Scientist: The target is heme oxygenase from Alteromonadaceae: MNINKLFLALRESSSEPHKQLEATYPFCYQMRSEAFSPLHYGRALSVLRAFHVYAAPFVARLPAEIRHLIIVDDVIDALNLDLQILGVQEEQPEFKSALSSQSPTSLLAFSYVWMGSSMGGSIISRWLQSRHPGLPQQYYRTMAETGANWETFKACATDWAGANNINDDDAGDAARQVFESIINTASHYSEPA

The starting minibinder is: MSFKFLEGLSEDELEELLEELIELAKKAMRADNGDGDSSKIKRLMKMLDEVFDELDKYREKKK

Predicted complex (target, then binder):
């Protein structure tokens, strides 16, 4: 087995903020809580929509062989449909980042976080079918469709990063920042008493 | 491979197993980002699917 230093750096820098995101309201009520509800679900999808809408121009700047693996427009459409069905009328959060869409390192970081989130979609979709069959789940079903692209994404992204001389540690730091931005976006909401 | 032992578990035992498998799959996905051992993830996902299927049988009995 050859060590992929780029993806090792991405994983090492993003592991802790990823765990923090899973523990952050409203995500902390997914999959593990009897307190899960349409309210918490709608808020989680709203945070995810803010991320995907913000990520879209970053994805658009990726080389075609990577860009085609990431179906960001379909995912945004799925989120809009789910939120409409849920009847979400709350003020929507805004995603903010200091990362530049002109930076190959930033493009890689956004694509990494995007693709990493797709790998869990099938689990969440099955869990929703089992525990909450009345909730819309088009987002997670759409994300689950892209999970099979992970190995192709790693290979293409590794080659592209090498061709652009992307520093491994810089990529890891950028991915950490994307997760931190999602966590900050979630702070738009306060956990109900 | 069939996970035949699931047929002998109670609904509560299947729910507990489901929660444990979900956590293992999440950890495996985070660990896989750097090395590409996707066969472990595939096996975990298959077991999850079968646990979900067995739980669905209990839900059908309750309708």
């Amino acid at each position: 087995m050859n060590i992929n230093k780029l993806f090792l750096a991405l994983r090492e820098s993003s592991s802790e903020p990823h765990k923090q995101l899973e523990a952050t309201y409203p995500f902390c009520y997914q999959m593990r809580s009897e307190a899960f509800s349409p309210l918490h679900y709608g808020r989680a999808l709203s945070v995810l929509r803010a991320f995907h809408v913000y990520a879209a121009p970053f994805v658009a700047r990726l080389p075609a062989e990577i860009r085609h693996l990431i179906i960001v427009d379909d995912v945004i459409d799925a989120l809009n449909l789910d939120l409409q069905i849920l009847g979400v009328q709350e003020e929507q959060p805004e995603f903010k980042s200091a990362l530049s869409s002109q930076s190959p390192t930033s493009l890689l970081a956004f694509s990494y976080v995007w693709m990493g989130s797709s790998m869990g979609g099938s689990i969440i979709s099955r869990w929703l079918q089992s525990r909450h069959p009345g909730l819309p789940q088009q987002y997670y079903r759409t994300m689950a469709e892209t999970g099979a692209n992970w190995e192709t994404f790693k290979a293409c992204a590794t080659d592209w990063a090498g061709a652009n001389n992307i520093n491994d540690d810089d990529a890891g730091d950028a991915a950490r920042q994307v997760f931190e931005s999602i966590i900050n976006t979630a702070s738009h909401y306060s956990e109900p008493a | 491979m069939s996970f035949k032992f699931l047929e002998g578990l109670s609904e509560d035992e299947l729910e507990e197993l489901l929660e444990e498998l979900i956590e293992l799959a999440k950890k495996a996905m985070r660990a896989d980002n750097g090395d590409g051992d996707s066969s472990k993830i595939k096996r975990l996902m298959k077991m999850l699917d079968e646990v979900f299927d067995e739980l669905d049988k209990y839900r059908e009995k309750k309708k």

Colleague: All structures and outcomes here come from computer predictions, not measurements.

Scientist: If R59Q were made, would binding to the target suffer?

Colleague: No, it is predicted to hold steady. With either arginine or glutamine at this spot in the binder's third helix, the model finds no convincing way to dock it. The starting design remains the current lead.

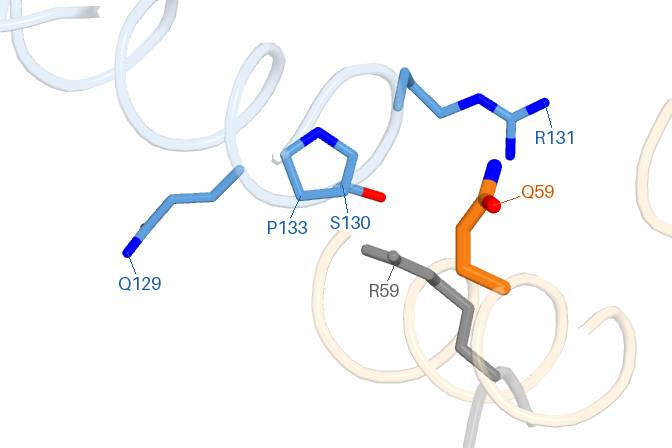
R59Q near target Ser130 and Arg131, with the old side chain gray, the new one orange and target residues blue. These views use one predicted model apiece and draw its polar contacts as dashes; the discussion ignores those that don't recur across predictions.

Scientist: What verdict would you give N33M?

Colleague: Favourable; predicted binding goes up, and this becomes the current lead. The binder now docks in a defined way. Met33, in its second helix, nestles against target His18, Tyr112, Gly116, Met119 and Trp150, and its backbone hydrogen-bonds to Tyr112. A flexible, nonpolar chain probably suits this largely aromatic pocket better than a short, polar asparagine.

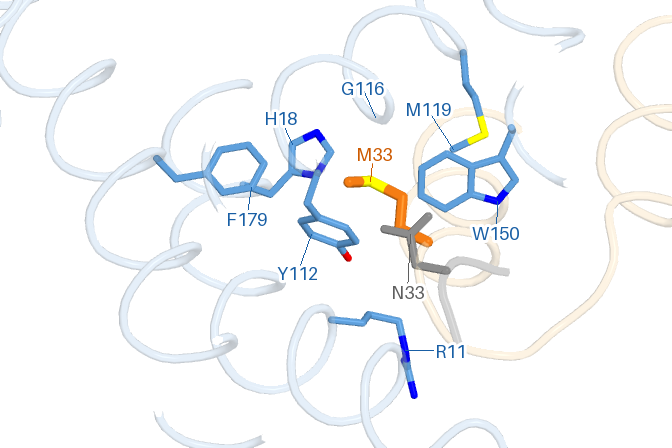
N33M among target His18, Tyr112, Gly116, Met119 and Trp150.

Scientist: Is A31V tolerated without loss of affinity?

Colleague: Yes, with predicted affinity unchanged. In the second helix, binder Ala31 grazes target Arg11, while valine makes a backbone hydrogen bond to it. Binder Met33, though, loses touch with target Met119. Alanine stays.

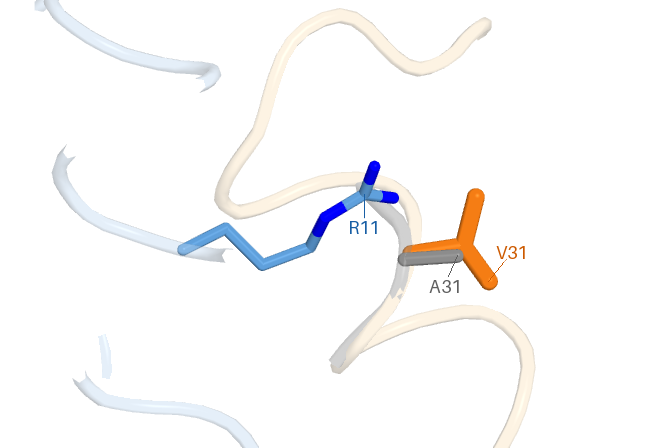
A31V beside target Arg11.

Scientist: Is L48F likely to make the binder stickier?

Colleague: No, it is likely unchanged. Binder Leu48, in the third helix, rests on target Ile123. The larger ring also reaches target Arg126, but brings no predicted benefit, so leucine stays.

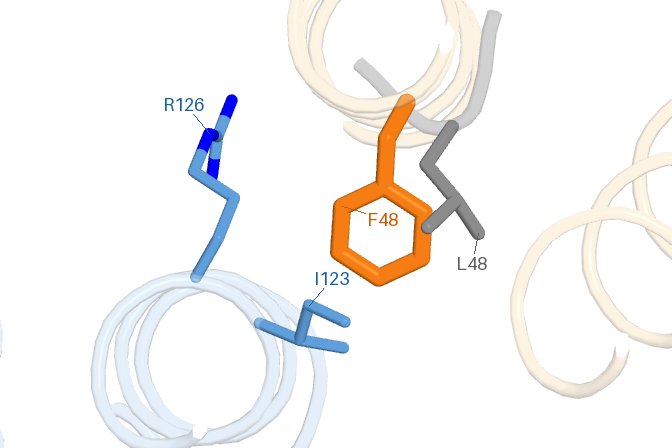
L48F beside target Ile123 and Arg126.

Scientist: Does S38Q reduce affinity?

Colleague: No, the model leaves it as is. Binder Ser38, in the third helix, hydrogen-bonds to target Glu151, whereas glutamine simply lies against it. Binder Met33 again slips off target Met119. The swap is dropped.

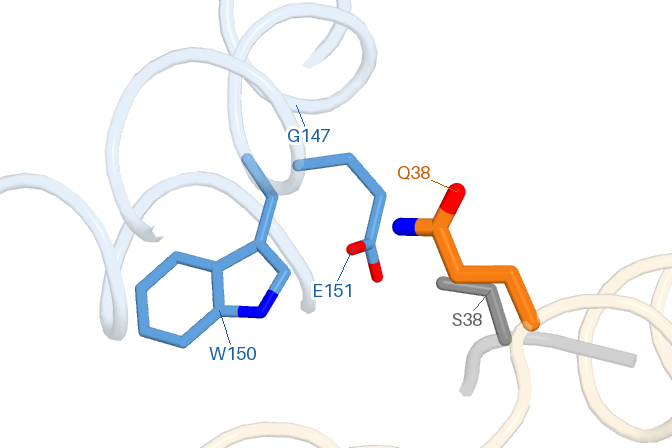
S38Q near target Trp150 and Glu151.

Scientist: Would binding suffer with D32Q?

Colleague: No, it is predicted to improve, giving a new lead. Binder Asp32, in the second helix, makes a backbone hydrogen bond to target Trp150 but puts a negative charge near target Glu151. Glutamine only brushes Trp150, and binder Ser38 loses its bond to Glu151, so the gain plausibly comes from removing the repulsion.

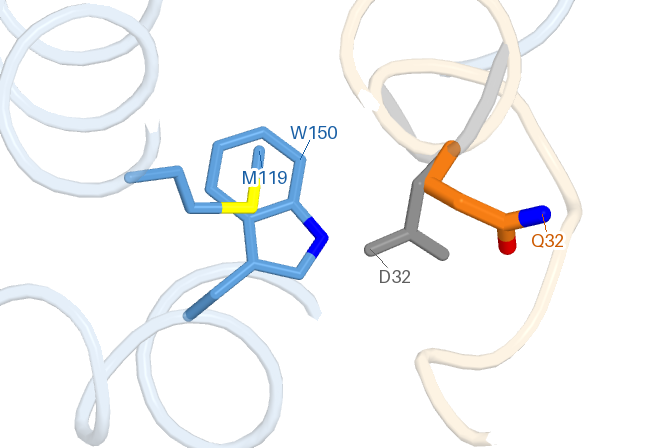
D32Q beside target Met119 and Trp150.

Scientist: What is your verdict on E23K?

Colleague: Neutral; predicted binding is flat. Neither side chain at this second-helix position keeps a lasting contact with the target, which may be why reversing the charge matters so little. Glutamate stays.

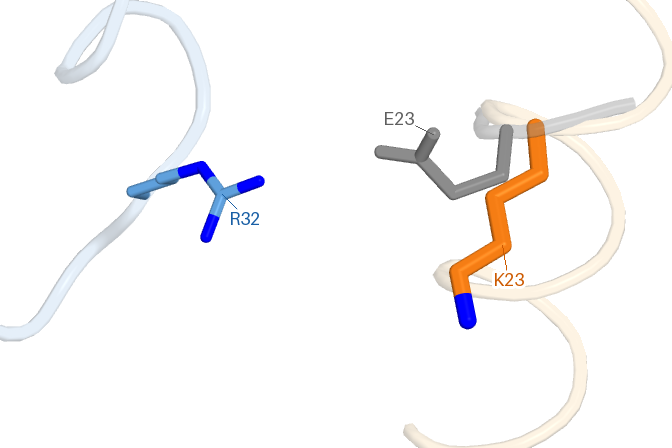
E23K with target Arg32.

Scientist: Is I22E tolerated?

Colleague: No, predicted affinity falls sharply, and the swap is rejected. Binder Ile22, in the second helix, sits against target Met31 and Ile123. Glutamate instead forms a salt bridge with target Arg32 and leans on Trp127. Binder Met29 also loses target Met119 and Ile123, and binder Met33 loses target His18. Although binder Ser38 regains its bond to target Glu151, the polar contacts apparently cannot replace the hydrophobic packing.

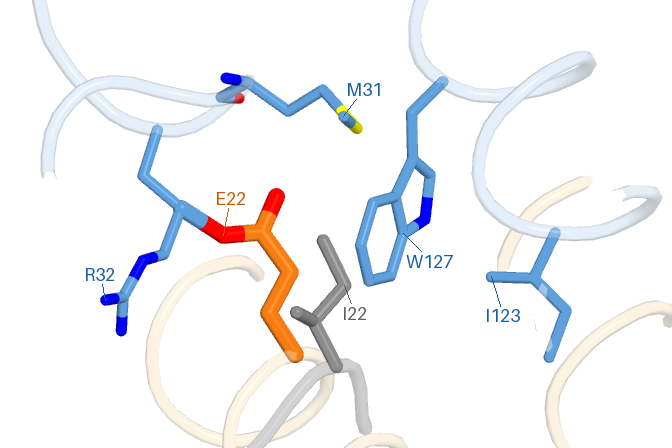
I22E among target Met31, Arg32, Ile123 and Trp127.

Scientist: Are R30D, A31D and D37P together likely to make it stickier?

Colleague: Yes, likely stickier, and all three enter the current lead. In the second helix, binder Arg30 lies on target His18 and Lys19 and pairs with Glu22. Asp30 turns instead to target Arg11 for a salt bridge and hydrogen-bonds to Ser15. Binder Asp31 skims Arg11, as alanine did, and Pro37, in the loop, gives up a faint contact with target Glu151.

Binder Asp35 gains a salt bridge to target Lys154, while some contacts with target Ile3, His18 and Lys154 disappear. Better charge matching may explain the gain, but no single swap can be credited.

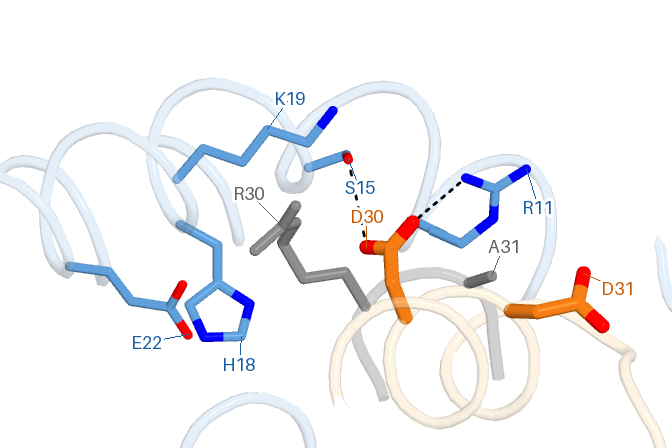
R30D and A31D near target Arg11, Ser15, His18, Lys19 and Glu22.

Scientist: Does combining D30N, D35N and R59E reduce affinity?

Colleague: Yes, the prediction is lower, so the lead stands. Binder Asn30 loses the links to target Arg11 and Ser15, only grazing Arg11 and His18. In the loop, Asn35 still holds target Asn4 but loses Leu8 and the salt bridge to Lys154. Binder Glu59 leaves target Arg131, which Arg59 lay against despite their like charges. New hydrogen bonds form to target Glu151 and Lys154, yet the lost salt bridges plausibly matter more.

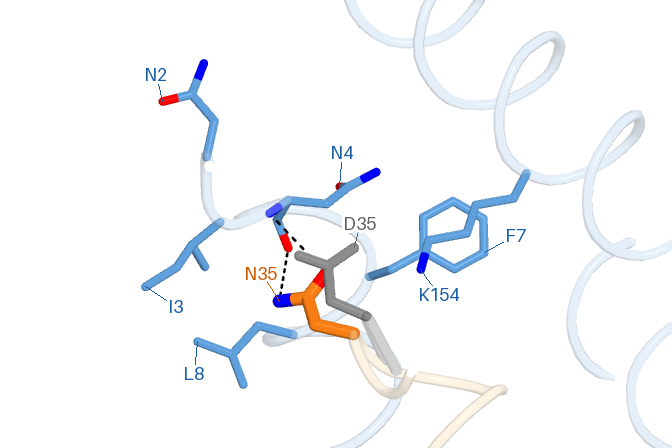
D35N near target Asn4, Leu8 and Lys154.

Scientist: If I41R were made, would binding suffer?

Colleague: No, it is expected to hold steady. Binder Ile41, in the third helix, has no persistent contact. The longer arginine reaches target Met119, but binder Met29 loses target Ile123, perhaps an even trade. The lead is unchanged.

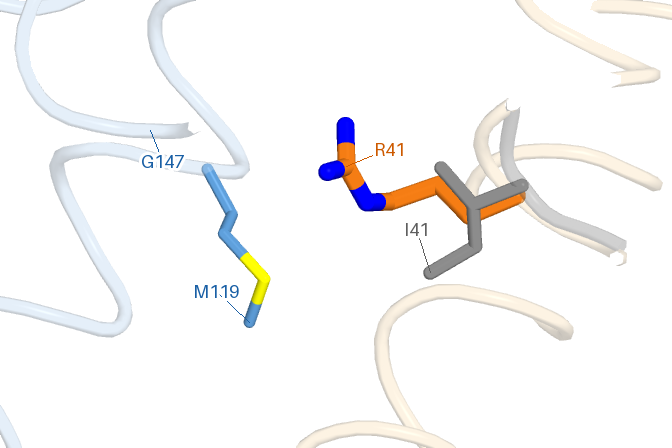
I41R near target Met119 and Gly147.

Scientist: How would you judge Q32M, G34A and M45K together?

Colleague: Unfavourable; predicted binding goes down, and none is kept. Binder Met32 retains the contacts Gln32 now has with target Met119 and Trp150. In the loop, Gly34 lightly touches target Phe7, Leu8, Arg11, Tyr112 and Lys154, whereas alanine presses on Arg11 alone. In the third helix, Met45 covers target Ser122 and Ile123; lysine keeps Ile123 and hydrogen-bonds to Ser122 and the Met119 backbone.

Elsewhere, binder Met33 loses its bond to target Tyr112, and packing on target Leu8 and Ile123 thins. The added methyl may crowd a tight turn, though these swaps cannot be separated.

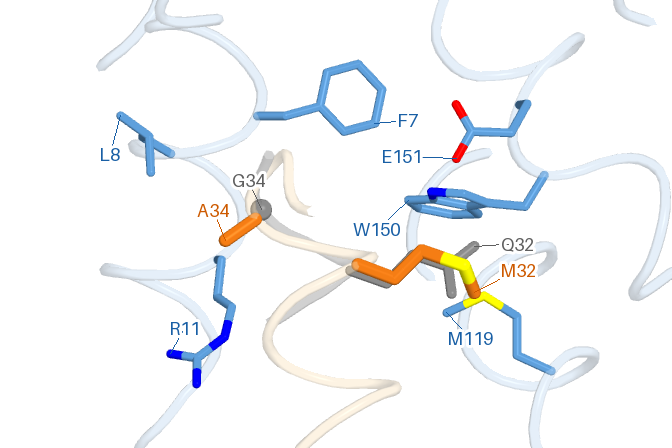
Q32M and G34A near target Phe7, Leu8, Arg11, Met119 and Trp150.

Scientist: Is M45Q tolerated?

Colleague: Yes, with computed affinity unchanged. Glutamine keeps target Ile123 but not Ser122. Binder Met29 also loses Ile123, and binder Asp49 its salt bridge to target Arg126. The contacts don't explain why this costs so little. Methionine stays.

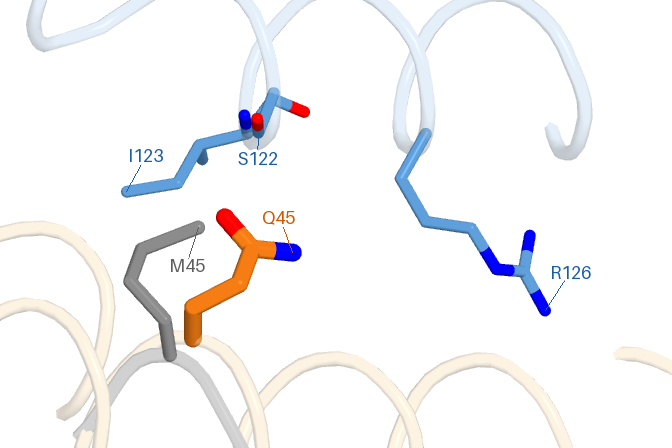
M45Q beside target Ser122, Ile123 and Arg126.

Scientist: Are M29I, I41R and E60A likely to make it stickier?

Colleague: Yes, the model favors them, and they join the current lead. In the second helix, Ile29 keeps methionine's hold on target Met119 and Ile123, though not Gly120, while binder Ile22 and Ala25 gain contact with Ile123. Binder Arg41 reaches target Met119, and position 60 stays clear of the target either way. Since I41R alone was neutral, branched isoleucine may be seating the helix better, but that swap isn't isolated.

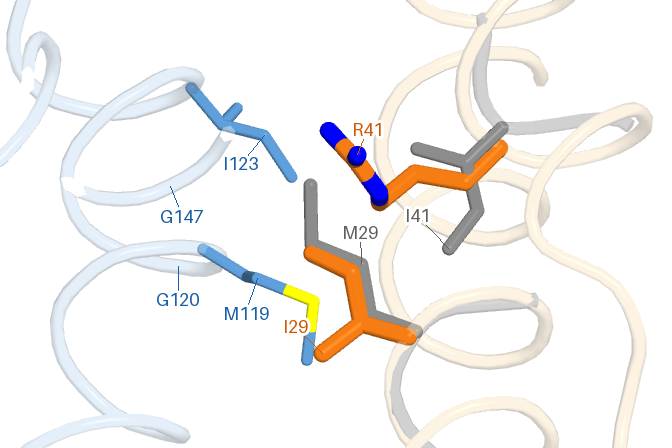
M29I and I41R near target Met119, Gly120 and Ile123.

Scientist: Do M33L, D49V and D56Q reduce affinity?

Colleague: Yes, steeply in the prediction, and they are discarded. The binder no longer docks reliably. In the lead, Met33 fits against target Tyr112, Gly116 and Trp150, while Asp49 and Asp56 in the third helix pair with target Arg126, and Asp56 also bonds to Ser130. Branched leucine may fit the pocket poorly, the acids may be missed, or both.

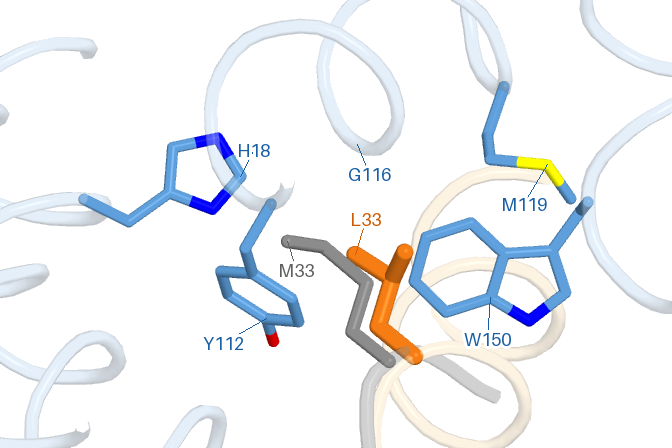
M33L among target Tyr112, Gly116, Met119 and Trp150.

Scientist: Would binding suffer with I22L, I29A and L48F?

Colleague: Yes, it is predicted to suffer badly, so the lead holds. Binder Leu22 keeps target Met31 and Ile123, but little Ala29 hardly reaches target Met119 and Ile123. Phe48 trades a slight touch on Ile123 for target Arg126. Binder Asp56 loses its salt bridge to Arg126, and binder Arg59 leaves target Arg131. L48F was harmless in an earlier lead, so the gap at position 29 is my main suspect, though unproven.

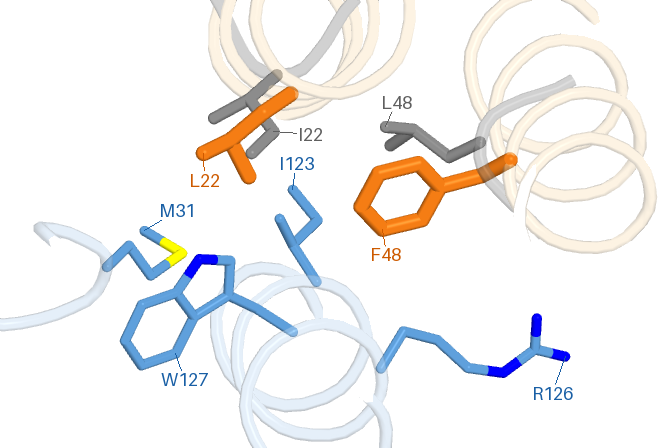
I22L and L48F near target Met31, Ile123 and Arg126.

Scientist: What verdict would you give D35Y, D49G and L55V?

Colleague: Unfavourable; predicted binding drops, and they are not adopted. Binder Tyr35 lies on target Ile3 and Leu8 but forfeits aspartate's links to Asn4 and Lys154. Gly49 cannot pair with target Arg126 and may loosen the third helix. There, Val55 grazes target Ser130 where leucine grazed Arg131. Binder Asp30 also loses target Ser15, and binder Arg41 loses target Met119. Lost charge pairing probably contributes.

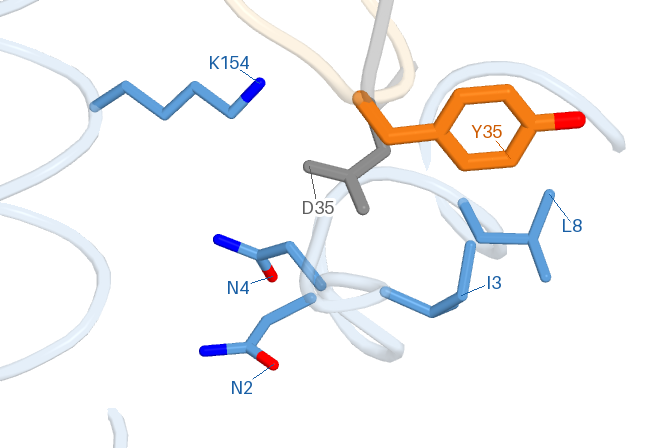
D35Y near target Ile3, Asn4, Leu8 and Lys154.

Scientist: Which design comes out best overall?

Colleague: The one carrying M29I, R30D, A31D, D32Q, N33M, D37P, I41R and E60A. It docks with confidence and is predicted to bind far better than the start: MSFKFLEGLSEDELEELLEELIELAKKAIDDQMGDGPSSKRKRLMKMLDEVFDELDKYRAKKK

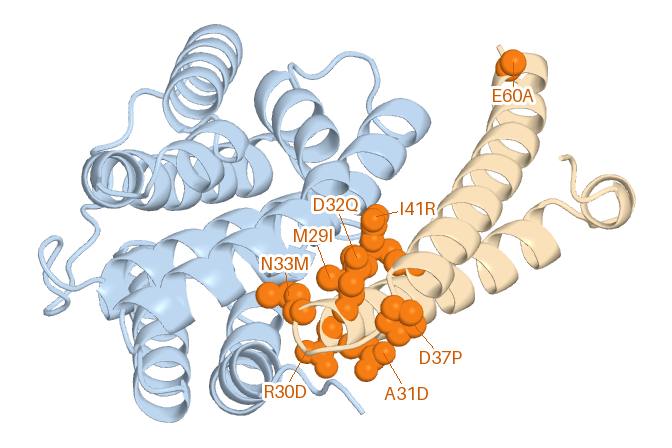
The final complex, with the target pale blue, the binder pale orange and side chains changed from the start as orange spheres.

Scientist: So what does this target want from a binder?

Colleague: The predictions favor a hydrophobic centre flanked by acids. Binder Met33 fills the pocket at target Tyr112, Gly116 and Trp150, with neutral Gln32 beside target Glu151. Binder Ile22 and Ile29 cover target Met31, Met119 and Ile123, helped by Ala25 and Met45, while Phe52 lies on target Arg126, Trp127 and Ser130. Around them, binder Asp30 and Asp31 pair with target Arg11, Asp35 with Lys154, Glu15 with Arg131, and Asp49, Asp53 and Asp56 with Arg126.

Single swaps argue against an acid at binder position 22 or 32, and against asparagine at 33. Combined swaps suggest, less certainly, that it is best to avoid shrinking position 29, enlarging Gly34, replacing Met33 or stripping away the acids that face the target's positive charges.